# Shaping a nanobody against adenylyl-sulfate kinase

How does a nanobody grip a surface that mixes oily side chains, positive charges and exposed backbone? It must cover nonpolar groups without stranding polar ones that give up their water. The target here is a bacterial adenylyl-sulfate kinase, at a site built mainly from helices and loops.

Target sequence: MNVKSTNISWHRALVDREMREKLLGQNGILIWFTGLSGSGKSTIASELEMRLYNMGRLTYLLDGDNVRHGLNSNLGFTKEDRIENIRRTAEVCKLFVDSGIITISTFISPFKDDRDKVRKLLGKDFVEVYVDCPLEVCESRDPKGIYKKARNGEIKDFTGVDSPYEVPDNPEIVVSTNLDTVQQCVNKILDFLSCKVQE

Starting nanobody: EVQLVESGGGLVQAGGSLGLSCSASGLISPDSAMGWYRQAPGKQREFVARISSLLVTLYADTVKGRFTISRDNAKNTVYLQMNSLKPEDTAVYYCSSLKGILKQYWGQGTLVTVSS

The two are predicted to dock like this:
């Protein structure tokens, strides 16, 4: 991606990530949830955040809808805007991770290419959590009534209805919300994080 | 091998004070954050306090103003001064040392009982 601005240069700060992490007594990471609407992403992410808080960890949850109320308020739902939504949010996530914050994001993020760009940007700090829930189960739950609207034609290009969801090839973690409890899913994520060592 | 040994637990009356200490030995990095957690019967282990190697502290809301964490880096020892103790502070208190994202080393725990 070409930088649009001219006459800019990169400035290296005296306080780096290692210094910030040492000050905080924790290391930053990005936990990126992907999956269908109604799959349980937000529920698992919220429980994970509470568990980490109760463990004394500084976290920040970036919800896909919430960012559209501020940071991404100038974006709609065109293809170009959906791509920019992911790109901009990933850049914010990188800044939080560089600050030593355990960063959690809950985006449908249906396309492998978009998720791969986030993975490239974050490198070793990227933990992809695929929230596996069959479409029919997500649709039967339909907590926002949004599948009904998509089936009625009120919403176009809805993921899982008239737009595809591309299952991740190599997610770090898969949780199955139709098979396991919220606590079991969160425990799986916490177990993975307990084994991860920053190099 | 990392080894964390807590001491100082016991029985105390409500409103009283108690000091805990934790000595770390083995391959614990002096840059590691250290902390205290507690577990009451039938409850999940909960965060109490953390102190970084640069002496920055963080406290659970339930203990702010009553508990003080401190650290002697030369002795690789962390302390928890507990004042104004309440019956709900009754728990096994665990020392911990942090590595990486969530890897924690744990001590055996020391029982603190606060009688009403």
């Amino acid at each position: 991606m070409n930088v649009k601005s001219t006459n800019i240069s990169w400035h290296r700060a005296l306080v780096d990530r290692e210094m910030r992490e040492k000050l905080l007594g924790q290391n930053g990471i990005l936990i990126w949830f992907t999956g269908l609407s109604g799959s349980g992403k937000s529920t698992i992410a919220s429980e994970l955040e509470m568990r980490l808080y109760n463990m004394g960890r500084l976290t920040y949850l970036l919800d896909g809808d919430n960012v559209r109320h501020g940071l991404n308020s100038n974006l709609g739902f065109t293809k170009e805007d959906r791509i920019e939504n992911i790109r901009r949010t990933a850049e914010v996530c990188k800044l939080f991770v560089d600050s030593g914050i355990i960063t959690i994001s809950t985006f449908i993020s249906p396309f492998k290419d978009d998720r791969d760009k986030v993975r490239k940007l974050l490198g070793k700090d990227f933990v992809e959590v695929y929230v596996d829930c069959p479409l029919e189960v997500c649709e039967s739950r339909d907590p926002k009534g949004i599948y009904k609207k998509a089936r009625n034609g009120e919403i176009k290009d809805f993921t899982g209805v008239d737009s595809p969801y591309e299952v991740p090839d190599n997610p770090e973690i898969v949780v199955s919300t139709n098979l396991d409890t919220v606590q079991q899913c969160v425990n799986k994520i916490l177990d993975f994080l307990s084994c991860k060592v920053q190099e | 091998e990392v080894q964390l040994v807590e001491s100082g637990g016991g029985l105390v009356q409500a409103g009283g004070s108690l000091g805990l200490s934790c000595s770390a030995s083995g391959l614990i990095s002096p840059d590691s954050a250290m902390g205290w957690y507690r577990q009451a019967p039938g409850k999940q282990r909960e965060f109490v306090a953390r102190i970084s190697s640069l002496l920055v502290t963080l406290y659970a809301d339930t203990v702010k103003g009553r508990f003080t964490i401190s650290r002697d880096n030369a002795k690789n020892t962390v302390y928890l001064q507990m004042n104004s103790l309440k019956p709900e502070d009754t728990a096994v208190y665990y020392c911990s040392s942090l590595k990486g994202i969530l890897k924690q080393y744990w001590g055996q725990g020391t029982l603190v009982t606060v009688s009403s």

All structures and outcomes here are computed, with no assay behind them. Numbering runs sequentially along each chain, not by an antibody scheme. Substitutions are always in the binder, and each mutant is compared with the template, the best design so far.

## 1. G100R, I101Y, K103N

In the binder's CDR3, Ile101 rests on target Asn27, Ile29 and Leu193, while Gly100 and Lys103 only graze the surface. The mutant is predicted to stabilize the complex and becomes the template.

Arg100 forms backbone hydrogen bonds with target Asn27 and Arg57. Tyr101 keeps the Asn27 and Ile29 contacts and reaches target Ile102, Lys196 and Val197, while Asn103 brushes target Met55. Backbone pairing and broader packing probably help, though no substitution can be credited alone.

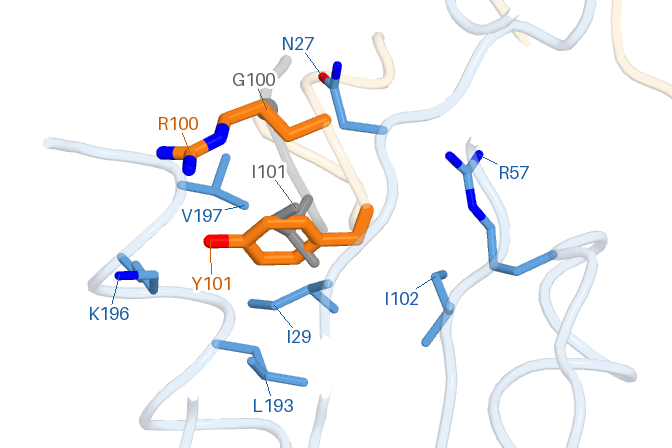
I101Y and G100R near target Asn27, Ile29 and Arg57, with old side chains gray, new ones orange and target residues blue. Here and below, any dashes link polar atoms that lie close in one sampled model; some don't hold up in repeat predictions, and the text doesn't count them.

## 2. K99H, R100W, Y101W

Binder Lys99 touches target Val197, Arg100 pairs with target Asn27, and Tyr101 covers the patch around target Ile29. This mutant ranks far lower, with no reliable binding pose. Three adjacent rings may be too bulky for the loop.

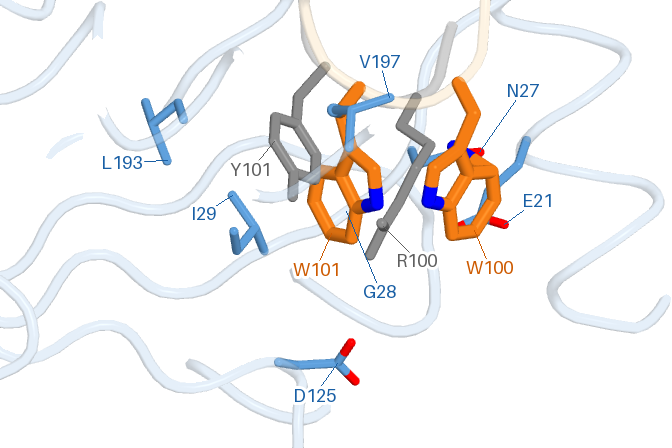
Y101W and R100W near target Asn27, Ile29 and Val197.

## 3. L58R, L102F, Y105Q

Binder Leu102 lies against target Met55, Leu193 and Ser194, whereas Leu58 and Tyr105 make only glancing contact. The substitutions are predicted to destabilize the complex greatly, and its geometry becomes uncertain. Phenylalanine may fit poorly in leucine's place, or arginine may be unwelcome near the target's basic groups.

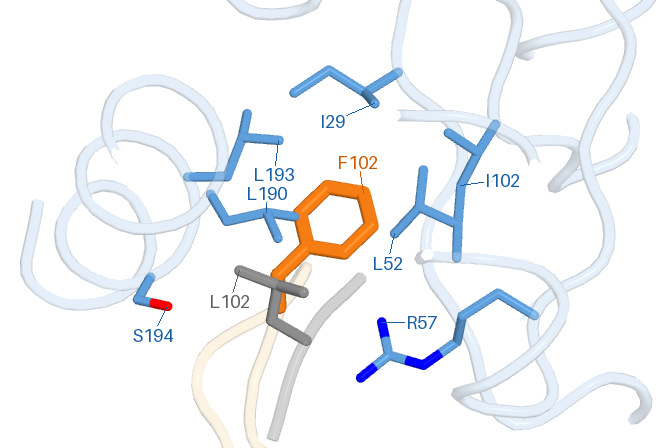
L102F among target Leu52, Leu190 and Leu193.

## 4. L54A, L98W

Binder Leu54, in CDR2, contacts target Lys22 and Leu23, and Leu98, in CDR3, leans on target Arg57. The pair ranks higher and is carried forward.

Ala54 keeps both contacts despite its size. Trp98 still packs on Arg57 and adds a hydrogen bond to the target's Gly25 backbone, while binder Tyr37 gains one to Arg57. Tryptophan plausibly suits this spot because it offers both a flat face for arginine and an NH donor.

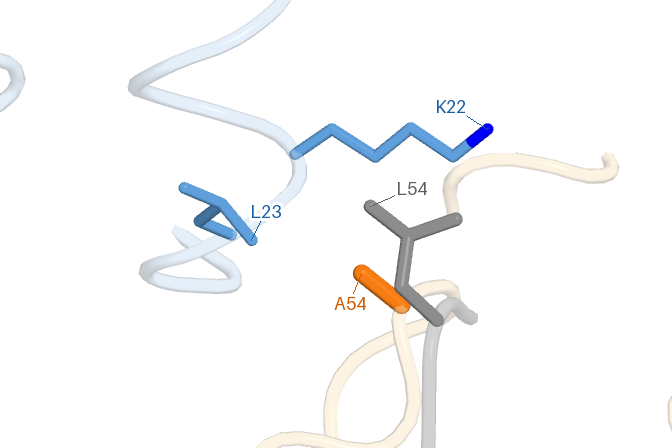
L54A beside target Lys22 and Leu23.

## 5. A33S, R100L, Y101W

Binder Ala33 sits on target Gly25, Arg100 pairs with the target's Asn27 backbone, and Tyr101 spans target Asn27, Ile29, Lys196 and Val197. A large destabilization of the complex is predicted.

Ser33 and Trp101 gain hydrogen bonds to the backbone of target Gly25 and Gly28, respectively, but Leu100 loses the Asn27 pairing and Trp101 leaves Val197. Extra hydrogen bonds may not compensate for a disturbed CDR3 fit.

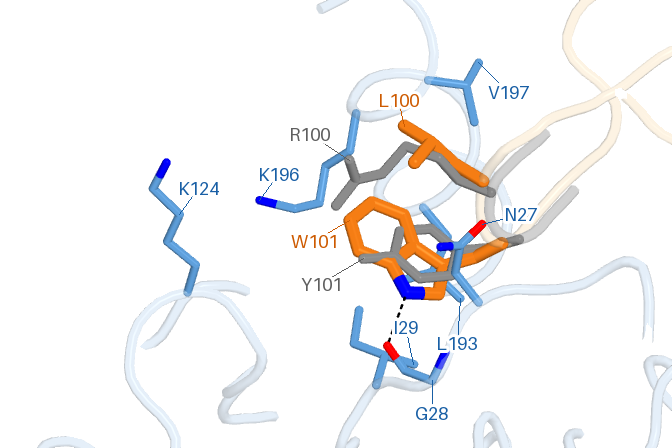
Y101W and R100L near target Asn27, Gly28 and Ile29.

## 6. R50F, S53R

In CDR2, Arg50 hydrogen-bonds to the target's Leu24 backbone, and Ser53 skims target Lys22. The mutant ranks much lower and cannot be placed confidently. Phenylalanine cannot donate that bond, and Arg53 may be repelled by Lys22.

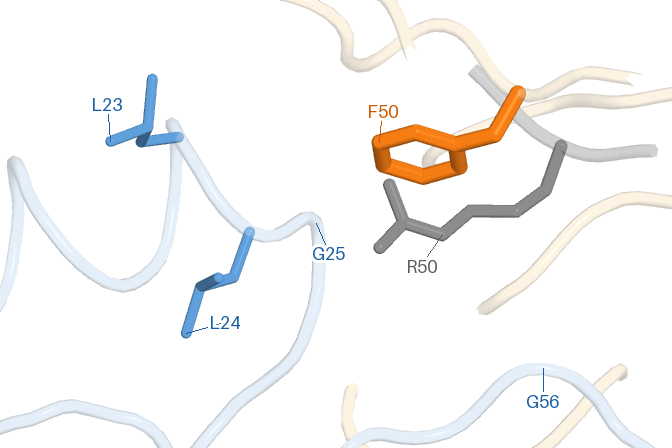
R50F near target Leu24, Gly25 and Gly56.

## 7. R50V, A54V

Binder Arg50 bonds to target Leu24, while Ala54 touches target Lys22 and Leu23. These substitutions are predicted to destabilize the complex sharply.

Val54 retains both contacts, but Val50 holds nothing steadily. Hydrogen bonds from binder Tyr37 to target Arg57 and binder Ser52 to target Leu23 also disappear. Losing arginine's long polar reach is the likelier cause.

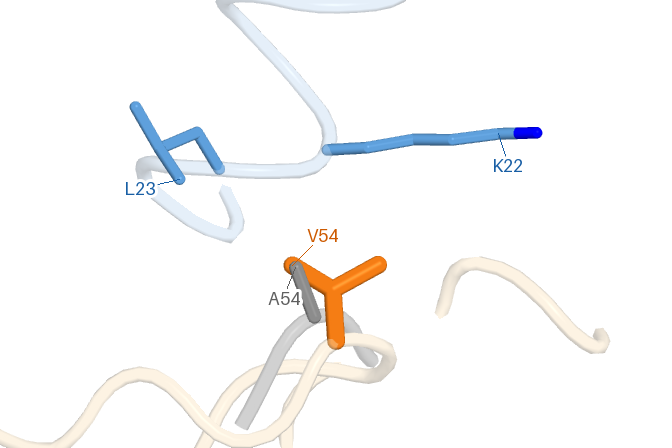
A54V beside target Lys22 and Leu23.

## 8. D31E, S53Y, Y101H

Binder Asp31 lies near the like-charged target Glu18, Ser53 skims target Lys22, and Tyr101 covers the Ile29 patch on the target. The combination ranks far lower, without a dependable pose. Histidine may be too polar for that patch, or Tyr53 too large, but the cause is unresolved.

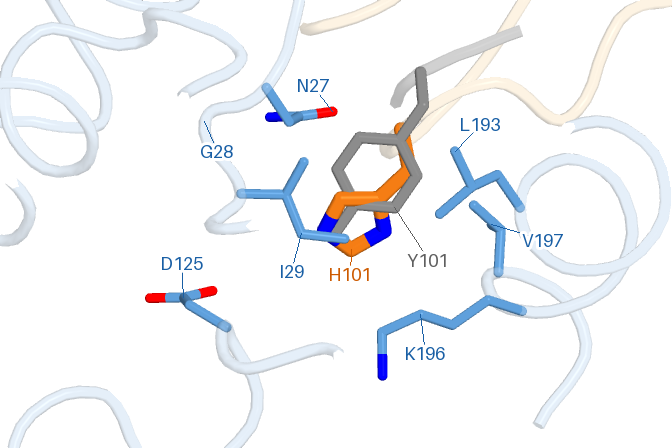
Y101H near target Asn27, Ile29 and Val197.

## 9. S53R, L102H, N103T

Binder Ser53 is barely engaged, Leu102 nestles against target Met55, Leu190, Leu193 and Ser194, and Asn103 hydrogen-bonds to target Arg57. The prediction is a strongly destabilized complex with no settled arrangement. A polar histidine among oily side chains is a plausible cost, though Arg53 also appeared in mutant 6.

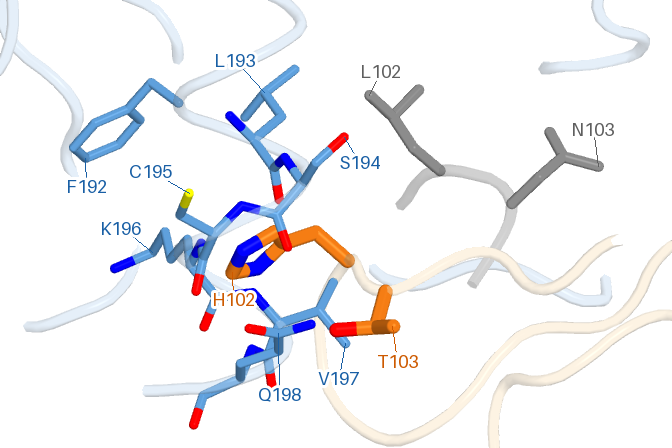
L102H and N103T laid onto the template's pose, near target Leu193, Ser194 and Val197.

## 10. R100G, Y101V

Binder Arg100 and Tyr101 both contact target Asn27 and Val197, with Tyr101 also on target Ile29 and Lys196. This mutant ranks about level, and the template stays.

Gly100 preserves the backbone pairing with Asn27. Val101 packs on target Ile29, Ile102 and Leu193 and keeps its backbone bond to target Arg57. Backbone bonds and nonpolar packing seem to matter more here than the two large side chains.

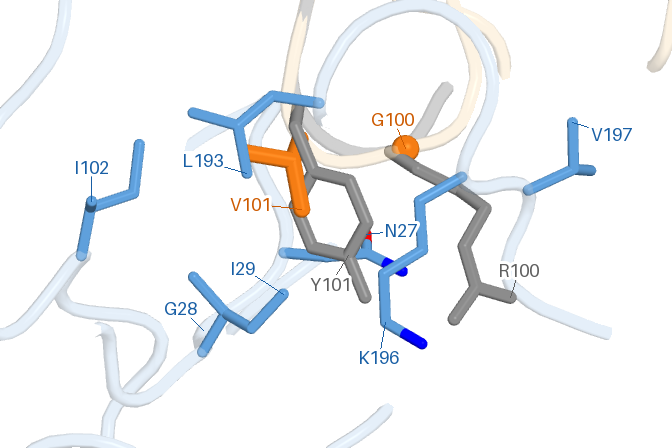
Y101V and R100G near target Asn27, Ile29 and Leu193.

## 11. L58D, Y101F, L102M

Binder Leu58 covers target Gly56, while Tyr101 and Leu102 occupy the nonpolar surface from target Ile29 to Leu190. The mutant falls far lower in rank and yields no trustworthy pose. The CDR3 changes are chemically mild, so suspicion falls on Asp58, which may shed water without finding a partner.

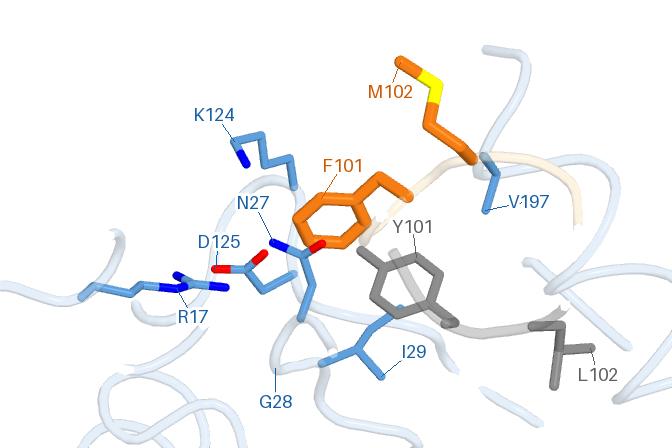
Y101F and L102M laid onto the template's pose, near target Asn27, Ile29 and Val197.

## 12. S52G, L58F, Y101G

Binder Ser52 hydrogen-bonds to the backbone of target Lys22 and Leu23, Leu58 rests on target Gly56, and Tyr101 on target Ile29 and its neighbors. Together the changes are predicted to destabilize the complex severely, leaving the pose in doubt. Two glycines remove a hydroxyl and a packing surface, and may loosen both loops.

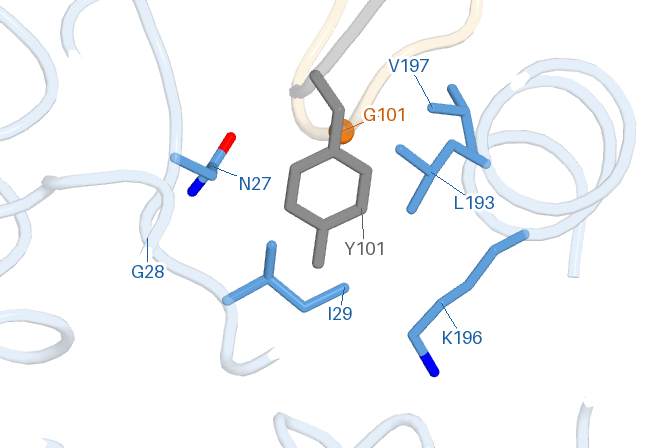
Y101G laid onto the template's pose, near target Asn27, Ile29 and Leu193.

## 13. R50G, R100G, N103V

Binder Arg50, Arg100 and Asn103 hydrogen-bond to target Leu24, Asn27 and Arg57, respectively. The mutant ranks much lower, with no clear docking arrangement. Since mutant 10 tolerates Gly100, losing the polar side chains at 50 and 103 is the more likely explanation.

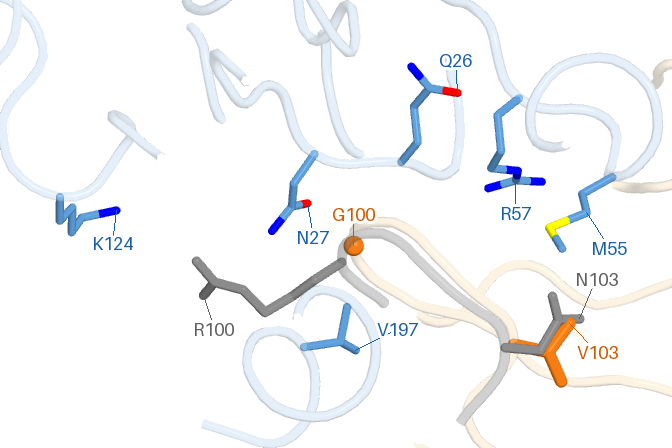
R100G and N103V near target Asn27, Met55 and Arg57.

## 14. A54L, L58S

Binder Ala54 meets target Lys22 and Leu23, and Leu58 meets target Gly56. The complex is predicted to be greatly destabilized.

Leu54 keeps both contacts, but Ser58 makes no lasting one, and binder Tyr37 loses its bond to target Arg57. Earlier templates accommodate Leu54, which points toward lost packing at 58, although the reversion may contribute.

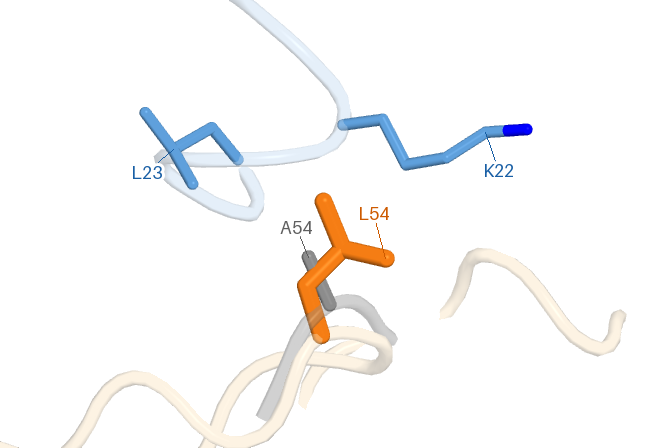
A54L beside target Lys22 and Leu23.

## 15. A33N, L102I, Q104D

Binder Ala33 contacts target Gly25, Leu102 sits against target Met55, Leu190, Leu193 and Ser194, and Gln104 touches target Val197. This set is predicted to stabilize the complex and forms the new template.

Asn33 adds a hydrogen bond to the Gly25 backbone, and Asp104 one to the backbone of target Cys195. Ile102 keeps leucine's contacts, and binder Tyr101 now reaches Leu193. Short polar groups probably help by satisfying exposed backbone while the oily packing survives, though their shares cannot be separated.

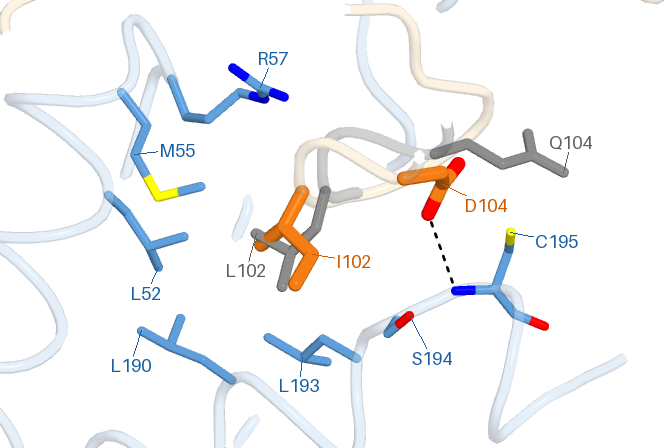
L102I and Q104D near target Met55, Leu193 and Cys195.

## 16. N33A, Y101V, N103P

Binder Asn33 bonds to target Gly25, Tyr101 packs on target Asn27, Ile29 and Leu193, and Asn103 engages target Met55 and Arg57. The mutant ranks far lower.

Ala33 and Pro103 lose their hydrogen bonds, and Val101 packs only on target Ile102. Ala33 and Val101 are both tolerated in mutant 10, so proline may be distorting CDR3.

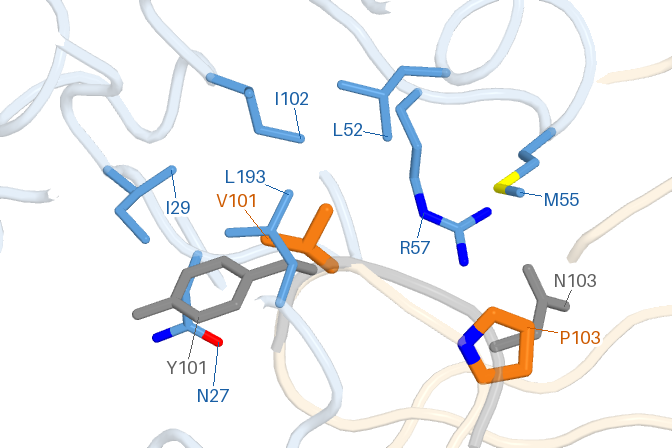
Y101V and N103P near target Ile29, Met55 and Arg57.

## 17. S32A, V56A, T57P

Binder Val56 packs on target Leu23, while Ser32 and Thr57 have no steady partners. Predicted stability is essentially unchanged, so the template is kept.

Ala56 scarcely reaches Leu23, Ala32 and Pro57 stay unengaged, and binder Ser52 regains a bond to the Leu23 backbone. These positions appear peripheral.

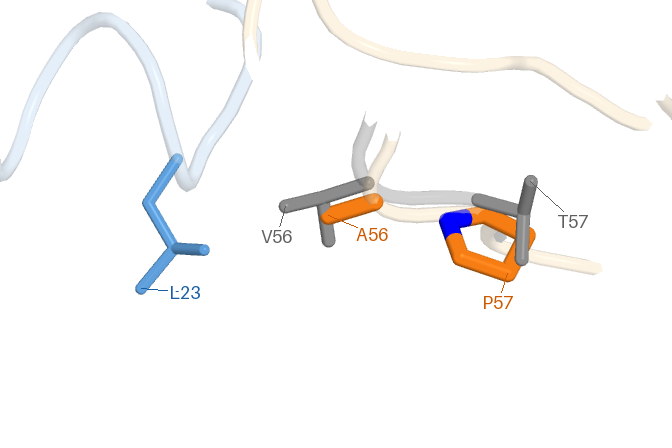
V56A and T57P near target Leu23.

## What this target wants

The best design is mutant 15, which accumulates A33N, L54A, L98W, G100R, I101Y, L102I, K103N and Q104D. It ranks far higher than the start, with a confidently modelled interface.

Final nanobody: EVQLVESGGGLVQAGGSLGLSCSASGLISPDSNMGWYRQAPGKQREFVARISSALVTLYADTVKGRFTISRDNAKNTVYLQMNSLKPEDTAVYYCSSWKRYINDYWGQGTLVTVSS

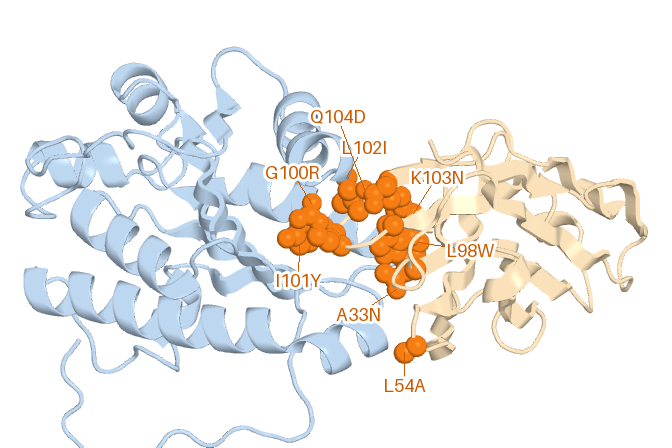
The final complex, with the target pale blue, the binder pale orange and side chains that differ from the start as orange spheres.

The predictions favor a nonpolar CDR3 tip: leucine or isoleucine at binder position 102 against target Met55, Leu190 and Leu193, and tyrosine, or sometimes valine, at 101 near target Ile29. Position 100 seems to contribute mainly through backbone pairing with target Asn27. Binder Phe47 and Leu58 supply further nonpolar cover around target Gly56.

Around this packing, they favor hydrogen bonds to the target's backbone: binder Arg50 to Leu24, Ser52 to Lys22, Asn33 and Trp98 to Gly25, and Asp104 to Cys195. Binder Tyr37, Trp98 and Asn103 surround target Arg57, while alanine suffices at binder positions 54 and 56.

The predictions argue against replacing binder Arg50 or Leu58, adding bulk at 53, or placing tryptophan at 101, rings at 102 or proline at 103. Because every mutant combines substitutions, these single-position preferences remain inferences.